Scientist: How does a nanobody grip a surface where charged and greasy side chains lie side by side, when burying one kind costs energy and burying the other repays it? That is the problem with this site on a DUF5076 domain-containing protein from Pandoraea.

The target sequence is MHECPIPDSVMYDEDAVEMLRVWTADQTMYCSMKIGMYQESKLLSEEAIWGVILADVARQVSTTLQQNYPRTDTDSLTLVRDHFLQELSTPTAIPSDSASQQHH

The starting nanobody is QVQLVETGGGLVQAGGSLRLSCAASGNIDSSYVMGWFRQAPGKQRELVAAITGGGTIYYADSVKGRFTISRDNTKGSVYLQMNSLKPEDTAVYYCAAENLYPPRSLRTYWGRGTQVTVSS

Backbone model:
Amino acid sequence: MHECPIPDSVMYDEDAVEMLRVWTADQTMYCSMKIGMYQESKLLSEEAIWGVILADVARQVSTTLQQNYPRTDTDSLTLVRDHFLQELSTPTAIPSDSASQQHH
Amino acid sequence: QVQLVETGGGLVQAGGSLRLSCAASGNIDSSYVMGWFRQAPGKQRELVAAITGGGTIYYADSVKGRFTISRDNTKGSVYLQMNSLKPEDTAVYYCAAENLYPPRSLRTYWGRGTQVTVSS
Repeated sequence: MHECPIPDSVMYDEDAVEMLRVWTADQTMYCSMKIGMYQESKLLSEEAIWGVILADVARQVSTTLQQNYPRTDTDSLTLVRDHFLQELSTPTAIPSDSASQQHH
Repeated sequence: QVQLVETGGGLVQAGGSLRLSCAASGNIDSSYVMGWFRQAPGKQRELVAAITGGGTIYYADSVKGRFTISRDNTKGSVYLQMNSLKPEDTAVYYCAAENLYPPRSLRTYWGRGTQVTVSS
């Protein structure tokens, strides 16, 4: 098993919760996650809180990338964000050159 | 222990403006989400606006375009600017805060509330 280490700060916090575990194996990606833990939140939906969590992951990945593999053309966060949004996006129903882009 | 104290409520004519302030005591930092709820007589308490420590904002549809939430992380304060007030905005307004991390320790802190009355 090639798994990421548990951060030291987390190992000594008895209230700590692992929210997400991501594996790449067998030509695909597997996730396990704790859903429902924020259903009692009054200020944000659990969807919004997962948005905050994922954005923090994107920022931490980007910071580590820039520190270890510095870029001179653009910053790593801009690239991560733009590709993330592109992967989440669905094609529009009416493409500028074809209304049938979603066919086939 | 977190204590929240609202100020700035009062009586205002329809179309007017009020600014609510919420001061926090205790260890409120950017890990907290803060926001405002309101409760009109005979109705359930409803979320009005919320803001994360990073500045992400939510508004209820009924107040979008009229209310603005902001926060000062160094003071642990949150504010609600209420413009174009309507009689249906009449309610007790409560400041709230939640520490989202970790979810096993999730709890909501509430202020005592401040009355906002909008007359026609």

Colleague: Every structure and outcome here is computed, with binding effects predicted from modelled interfaces and nothing measured. Numbering runs sequentially along each chain, not by an antibody scheme. Initially, the nanobody's V33, F37, L47 and A50 gather around target L43, while its CDR3 loop stretches from target K42 past Y38 to D15.

Scientist: What does E98->L/L100->R/P102->V/P103->R do?

Colleague: The predicted effect is strongly negative. In the starting binder, E98 hydrogen-bonds to target S41 and the K42 backbone, L100 meets I49, P102 meets D15, and P103 rests against V17, M19, M37 and Y38. The candidate has no reliable pose, so its contacts are unknown.

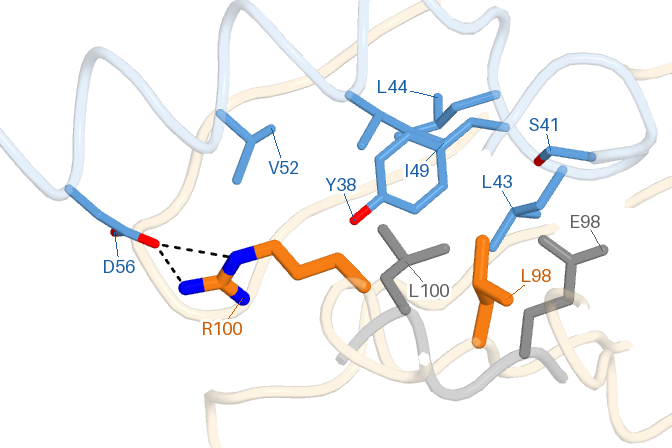
Binder swaps L100->R and E98->L near target Y38, S41, L43 and I49, with old side chains gray, new ones orange and target residues blue. In every panel, a dashed line is a polar contact in that particular model; a bond that most other predictions lack is treated as absent in the text.

Scientist: And V33->L/A96->F/Y101->F/P102->S?

Colleague: It is less likely to bind, by the model. Binder V33 in CDR1 normally lies against target L43 and L44, and A96 grazes L43. Larger side chains might crowd that spot, but no trustworthy pose shows it.

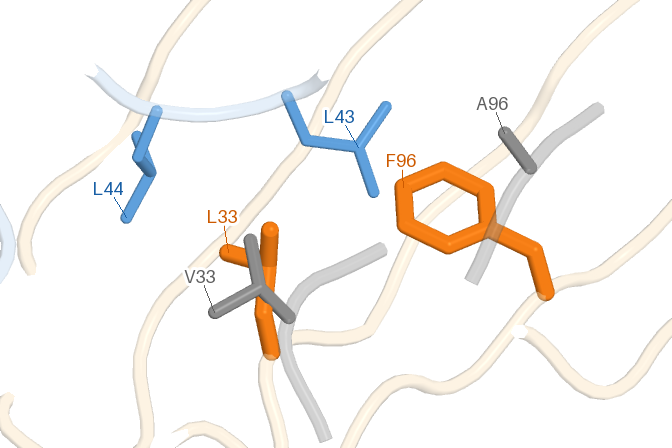
Binder V33->L and A96->F beside target L43 and L44.

Scientist: How about A97->Y/E98->Q/P102->H/P103->S, all in CDR3?

Colleague: It is predicted to bind more weakly. Glutamine keeps the shape of binder E98 without its charge, and serine gives up the nonpolar ring of P103. Placement is again uncertain, so no single swap takes the blame.

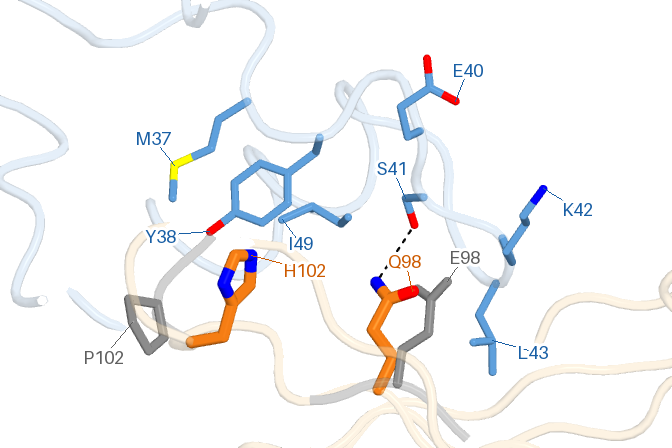
Binder E98->Q and P102->H near target M37, Y38, S41 and K42.

Scientist: What happens with A50->V/L100->I?

Colleague: The predicted effect is positive, and this becomes the baseline. In CDR2, binder V50 reaches target L44 as well as L43. I100 keeps the backbone hydrogen bond to Y38 and the contact with I49, and adds V52. Binder Y58 also meets L44. The branched side chains probably fit these greasy surfaces more closely, though the pair shares the credit.

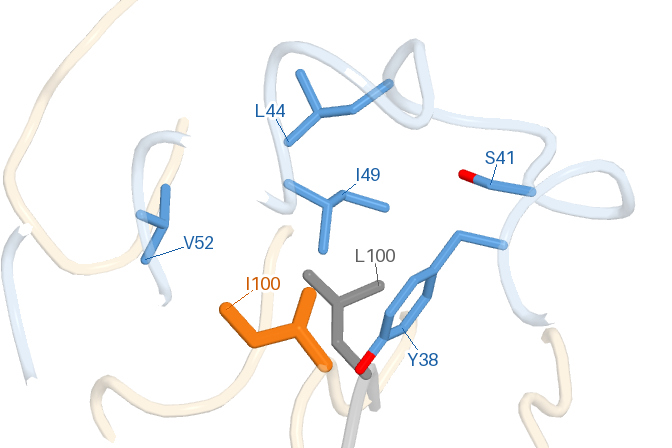
Binder L100->I with target Y38, I49 and V52.

Scientist: From there, I57->A/Y58->N/P102->R/S105->N?

Colleague: That is predicted to bind more tightly, and all four swaps carry forward. Binder P102, which lies against target M37 in the baseline, becomes an arginine that forms a salt bridge with D13, and P103 gains contact with V17, M37 and Y38. Position 57 stays clear of the target, N58 gives up L44, and N105 only skims D15. Binder Y101 loses I53 and R104 loses D15. Charge pairing plausibly helps outweigh those losses.

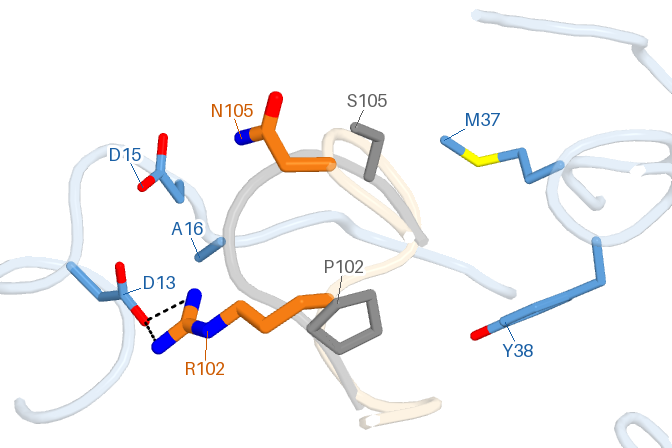
Binder P102->R and S105->N near target D13, D15 and M37.

Scientist: What about G35->E/A96->P/Y101->G/P103->D?

Colleague: By the model, it is far less likely to bind, and no dependable pose emerges. Binder Y101 can no longer hydrogen-bond to target D56. Acids also replace G35, beside L43, and P103, against a largely nonpolar patch, where burying charge could be costly.

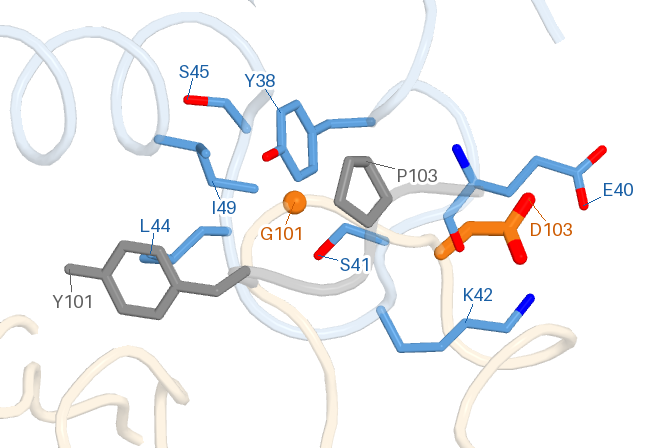
Binder P103->D and Y101->G, with the variant laid onto the earlier design's pose, near target Y38, E40 and S41.

Scientist: And T52->S/A96->Y?

Colleague: Much weaker binding is predicted. Binder Y96 contacts target K42 and L43, where alanine only brushed L43, but V50 loses L44, E98 loses L43 and T108 loses K42. S52 also drops threonine's faint contacts. The ring may gain its place by displacing its neighbours.

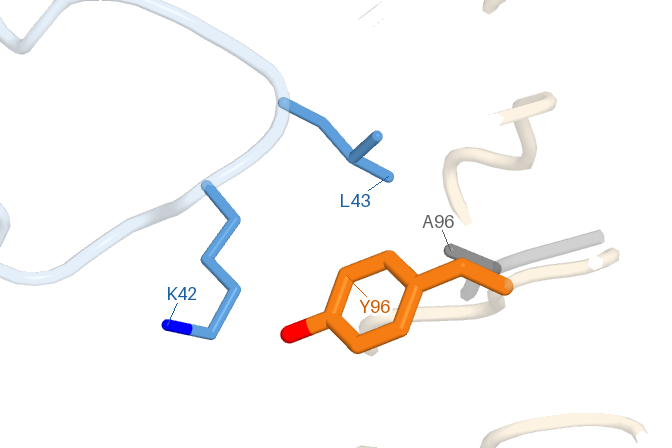
Binder A96->Y beside target K42 and L43.

Scientist: How does G35->K/L106->I fare?

Colleague: Its predicted effect is negative. Binder L106 lies against target Y38 and S41, whereas neither I106 nor K35 holds a lasting contact. Binder V33 and F37 come off L43, and F37 off K42, although L47 picks up both and T52 meets L44. The grip seems to rearrange unfavorably.

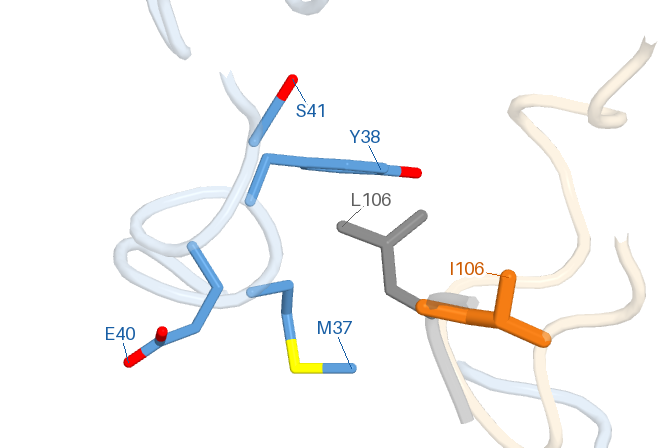
Binder L106->I near target Y38 and S41.

Scientist: What about A96->P/E98->G/R102->T/L106->F?

Colleague: The model makes it much less likely to bind. Binder F106 keeps target Y38 and S41, and P96 meets L43. However, G98 loses the hydrogen bonds to S41 and K42, T102 loses the D13 salt bridge, and T108 leaves K42. Those missing polar links are the likeliest cost.

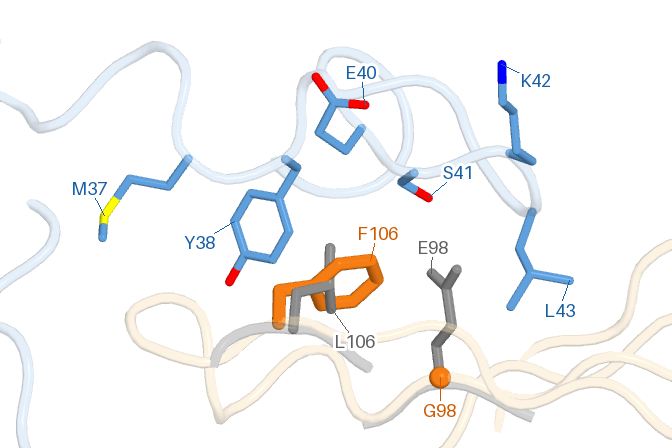
Binder L106->F and E98->G near target Y38, S41, K42 and L43.

Scientist: And Y101->M/R104->K?

Colleague: This candidate is predicted to bind more tightly and becomes the baseline. Binder K104 forms a salt bridge with target D15, where arginine rested against V17, and R102 now pairs with both D13 and D15. M101 gives up the hydrogen bond to D56 and has no stable partner. Better charge pairing is a reasonable explanation, but neither swap is tested alone.

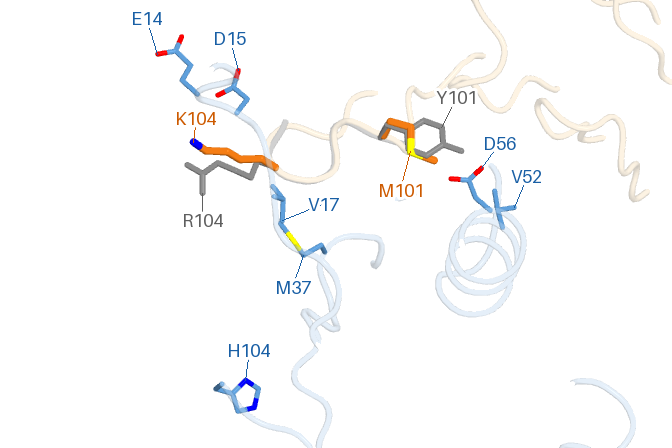
Binder R104->K and Y101->M near target D15, V17 and D56.

Scientist: What does E98->L/T108->D do?

Colleague: The predicted effect is heavily negative. Binder L98 still touches target L43, but its side chain cannot hydrogen-bond, and D108 loses K42 despite their opposite charges. The pose shifts: binder V33 leaves L43 and L44, F37 leaves K42, and N58 bonds to the K42 and L43 backbone. E98 may help hold the nanobody in register.

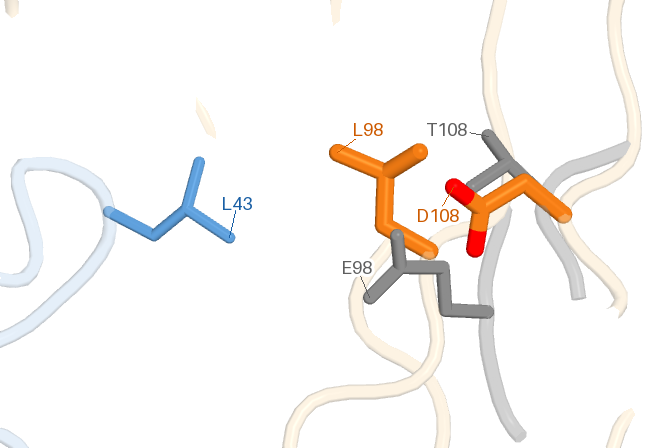
Binder E98->L and T108->D, with the old binder laid onto the new pose, near target L43.

Scientist: How about A96->K/I100->V/N105->R/T108->M?

Colleague: It is predicted to bind far more weakly. Binder R105 gains a salt bridge with target D15, but K104 loses its own, so the acid apparently just changes partners. The shorter V100 misses V52, M108 and W110 come off K42, and L106 leaves Y38. K96 does meet L43, though a charge is a poor match for leucine.

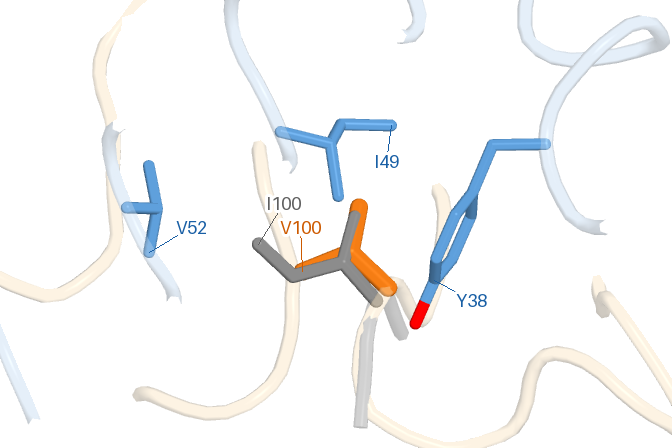
Binder I100->V with target Y38, I49 and V52.

Scientist: And V50->L/R102->S/P103->E/T108->S?

Colleague: Binding is far less likely, by the model, which cannot place the candidate with confidence. Serine removes the charge that binder R102 offers target D13 and D15, while E103 brings an acid to the V17, M37 and Y38 patch nearby. Either could hurt, as could the other swaps.

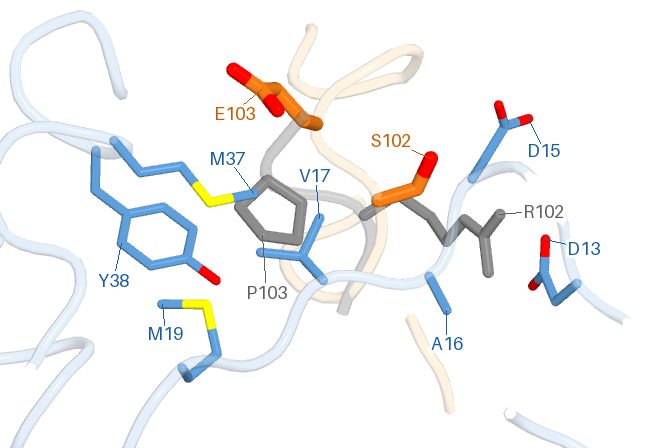
Binder P103->E and R102->S near target D13, D15, V17 and M37.

Scientist: What happens with V50->G/K104->S?

Colleague: The prediction is for weaker binding. Binder G50 has no side chain to reach target L43 and L44, and S104 only brushes the region where lysine paired with D15. A96 moves against L43, apparently without making up for these losses.

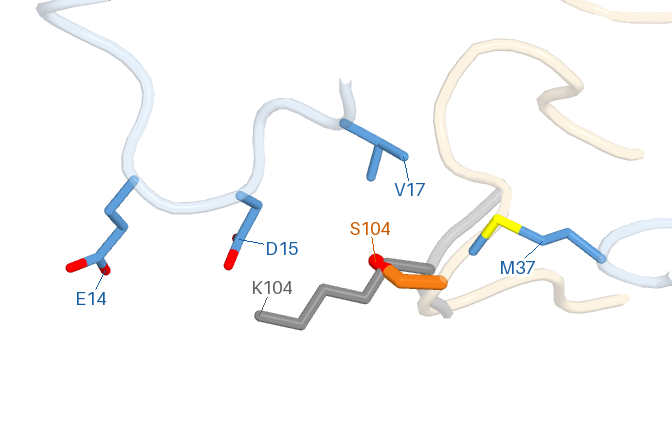
Binder K104->S near target D15, V17 and M37.

Scientist: And A97->D/I100->R/R102->S/L106->Y?

Colleague: The predicted effect is sharply negative. Binder R100 keeps target Y38 and V52 and gains a salt bridge with D56, but loses I49. S102 abandons D13 and D15, D97 puts a charge near L43, and Y106 preserves leucine's contacts. A new salt bridge does not guarantee a better interface.

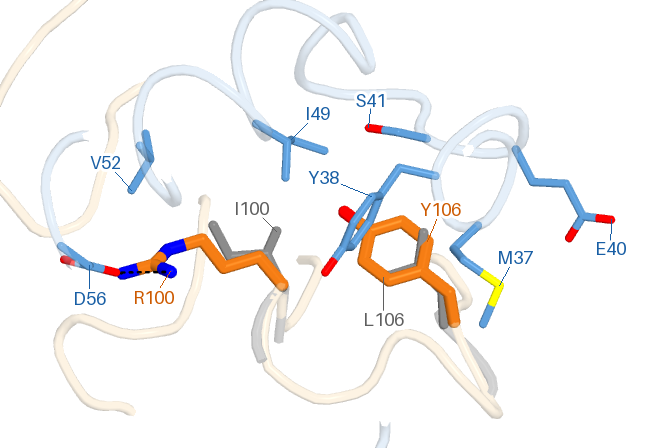
Binder I100->R and L106->Y near target Y38, I49, V52 and D56.

Scientist: What about V50->F/I100->Y?

Colleague: It is predicted to bind much more weakly. Binder F50 still meets target L43 and L44, and Y100 keeps Y38 and V52, losing only I49. That hardly explains so large a drop, though the rings may be too bulky.

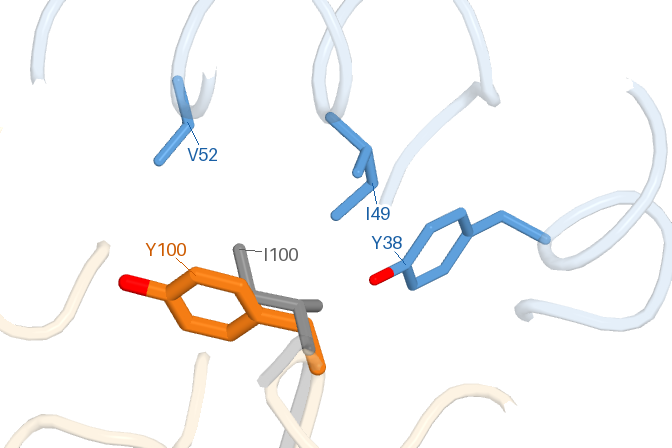
Binder I100->Y with target Y38, I49 and V52.

Scientist: And G35->S/V50->L/E98->A/I100->L?

Colleague: By the model, it is far less likely to bind. Binder L50 keeps target L44 but loses L43, and L100 keeps I49 but loses V52. A98 forfeits the hydrogen bonds, F37 leaves K42, and S35, like glycine, only grazes L43. Each leucine covers just part of its patch, suggesting that shape matters as well as greasiness.

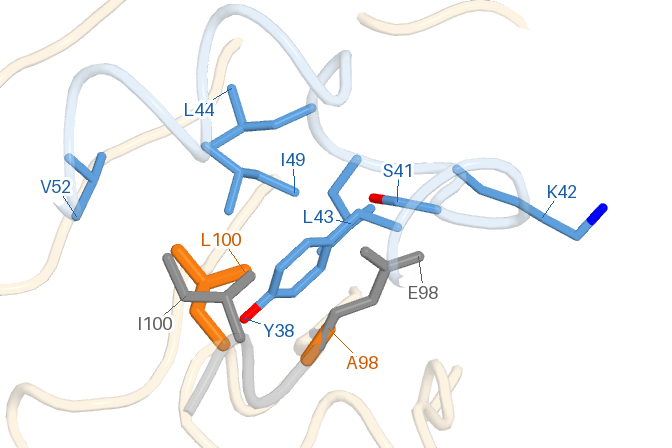
Binder I100->L and E98->A near target S41, K42, I49 and V52.

Scientist: Which design comes out best overall?

Colleague: The one carrying A50->V/I57->A/Y58->N/L100->I/Y101->M/P102->R/R104->K/S105->N. It is predicted to bind far more tightly than the start, with a confidently modelled interface.

Its sequence is QVQLVETGGGLVQAGGSLRLSCAASGNIDSSYVMGWFRQAPGKQRELVAVITGGGTANYADSVKGRFTISRDNTKGSVYLQMNSLKPEDTAVYYCAAENIMRPKNLRTYWGRGTQVTVSS

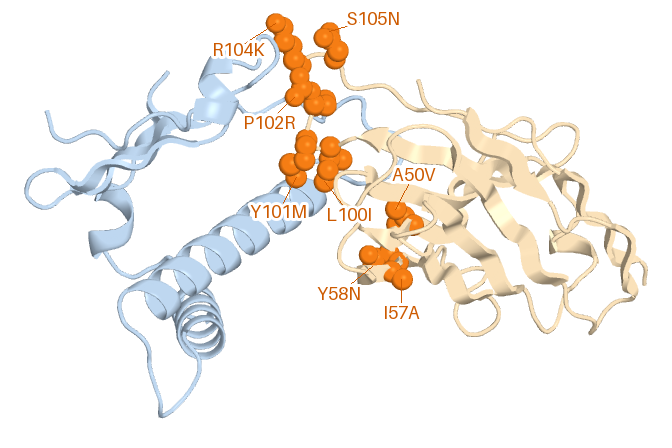
The whole final complex, with the target pale blue, the binder pale orange and side chains that differ from the start as orange spheres.

Scientist: So what does this target want from a binder?

Colleague: The predictions favor modest, well-fitted nonpolar side chains on its greasy patches: binder V33 and V50 against target L43 and L44, I100 against I49 and V52, and P103 against V17, M37 and Y38. Binder F37, T108 and W110 flank target K42, while L106 covers Y38 and S41.

They also favor specific polar partners. Binder E98 hydrogen-bonds to target S41 and the K42 backbone, the backbone at binder position 100 bonds to Y38, and positive R102 and K104 answer the acidic D13 and D15.

They argue against replacing binder G35, A96, E98 or P103, against glycine or side chains larger than valine at 50, against valine, tyrosine or arginine at 100, and against removing the charges at 102 and 104. Because the swaps always come in groups, each of these preferences is an inference.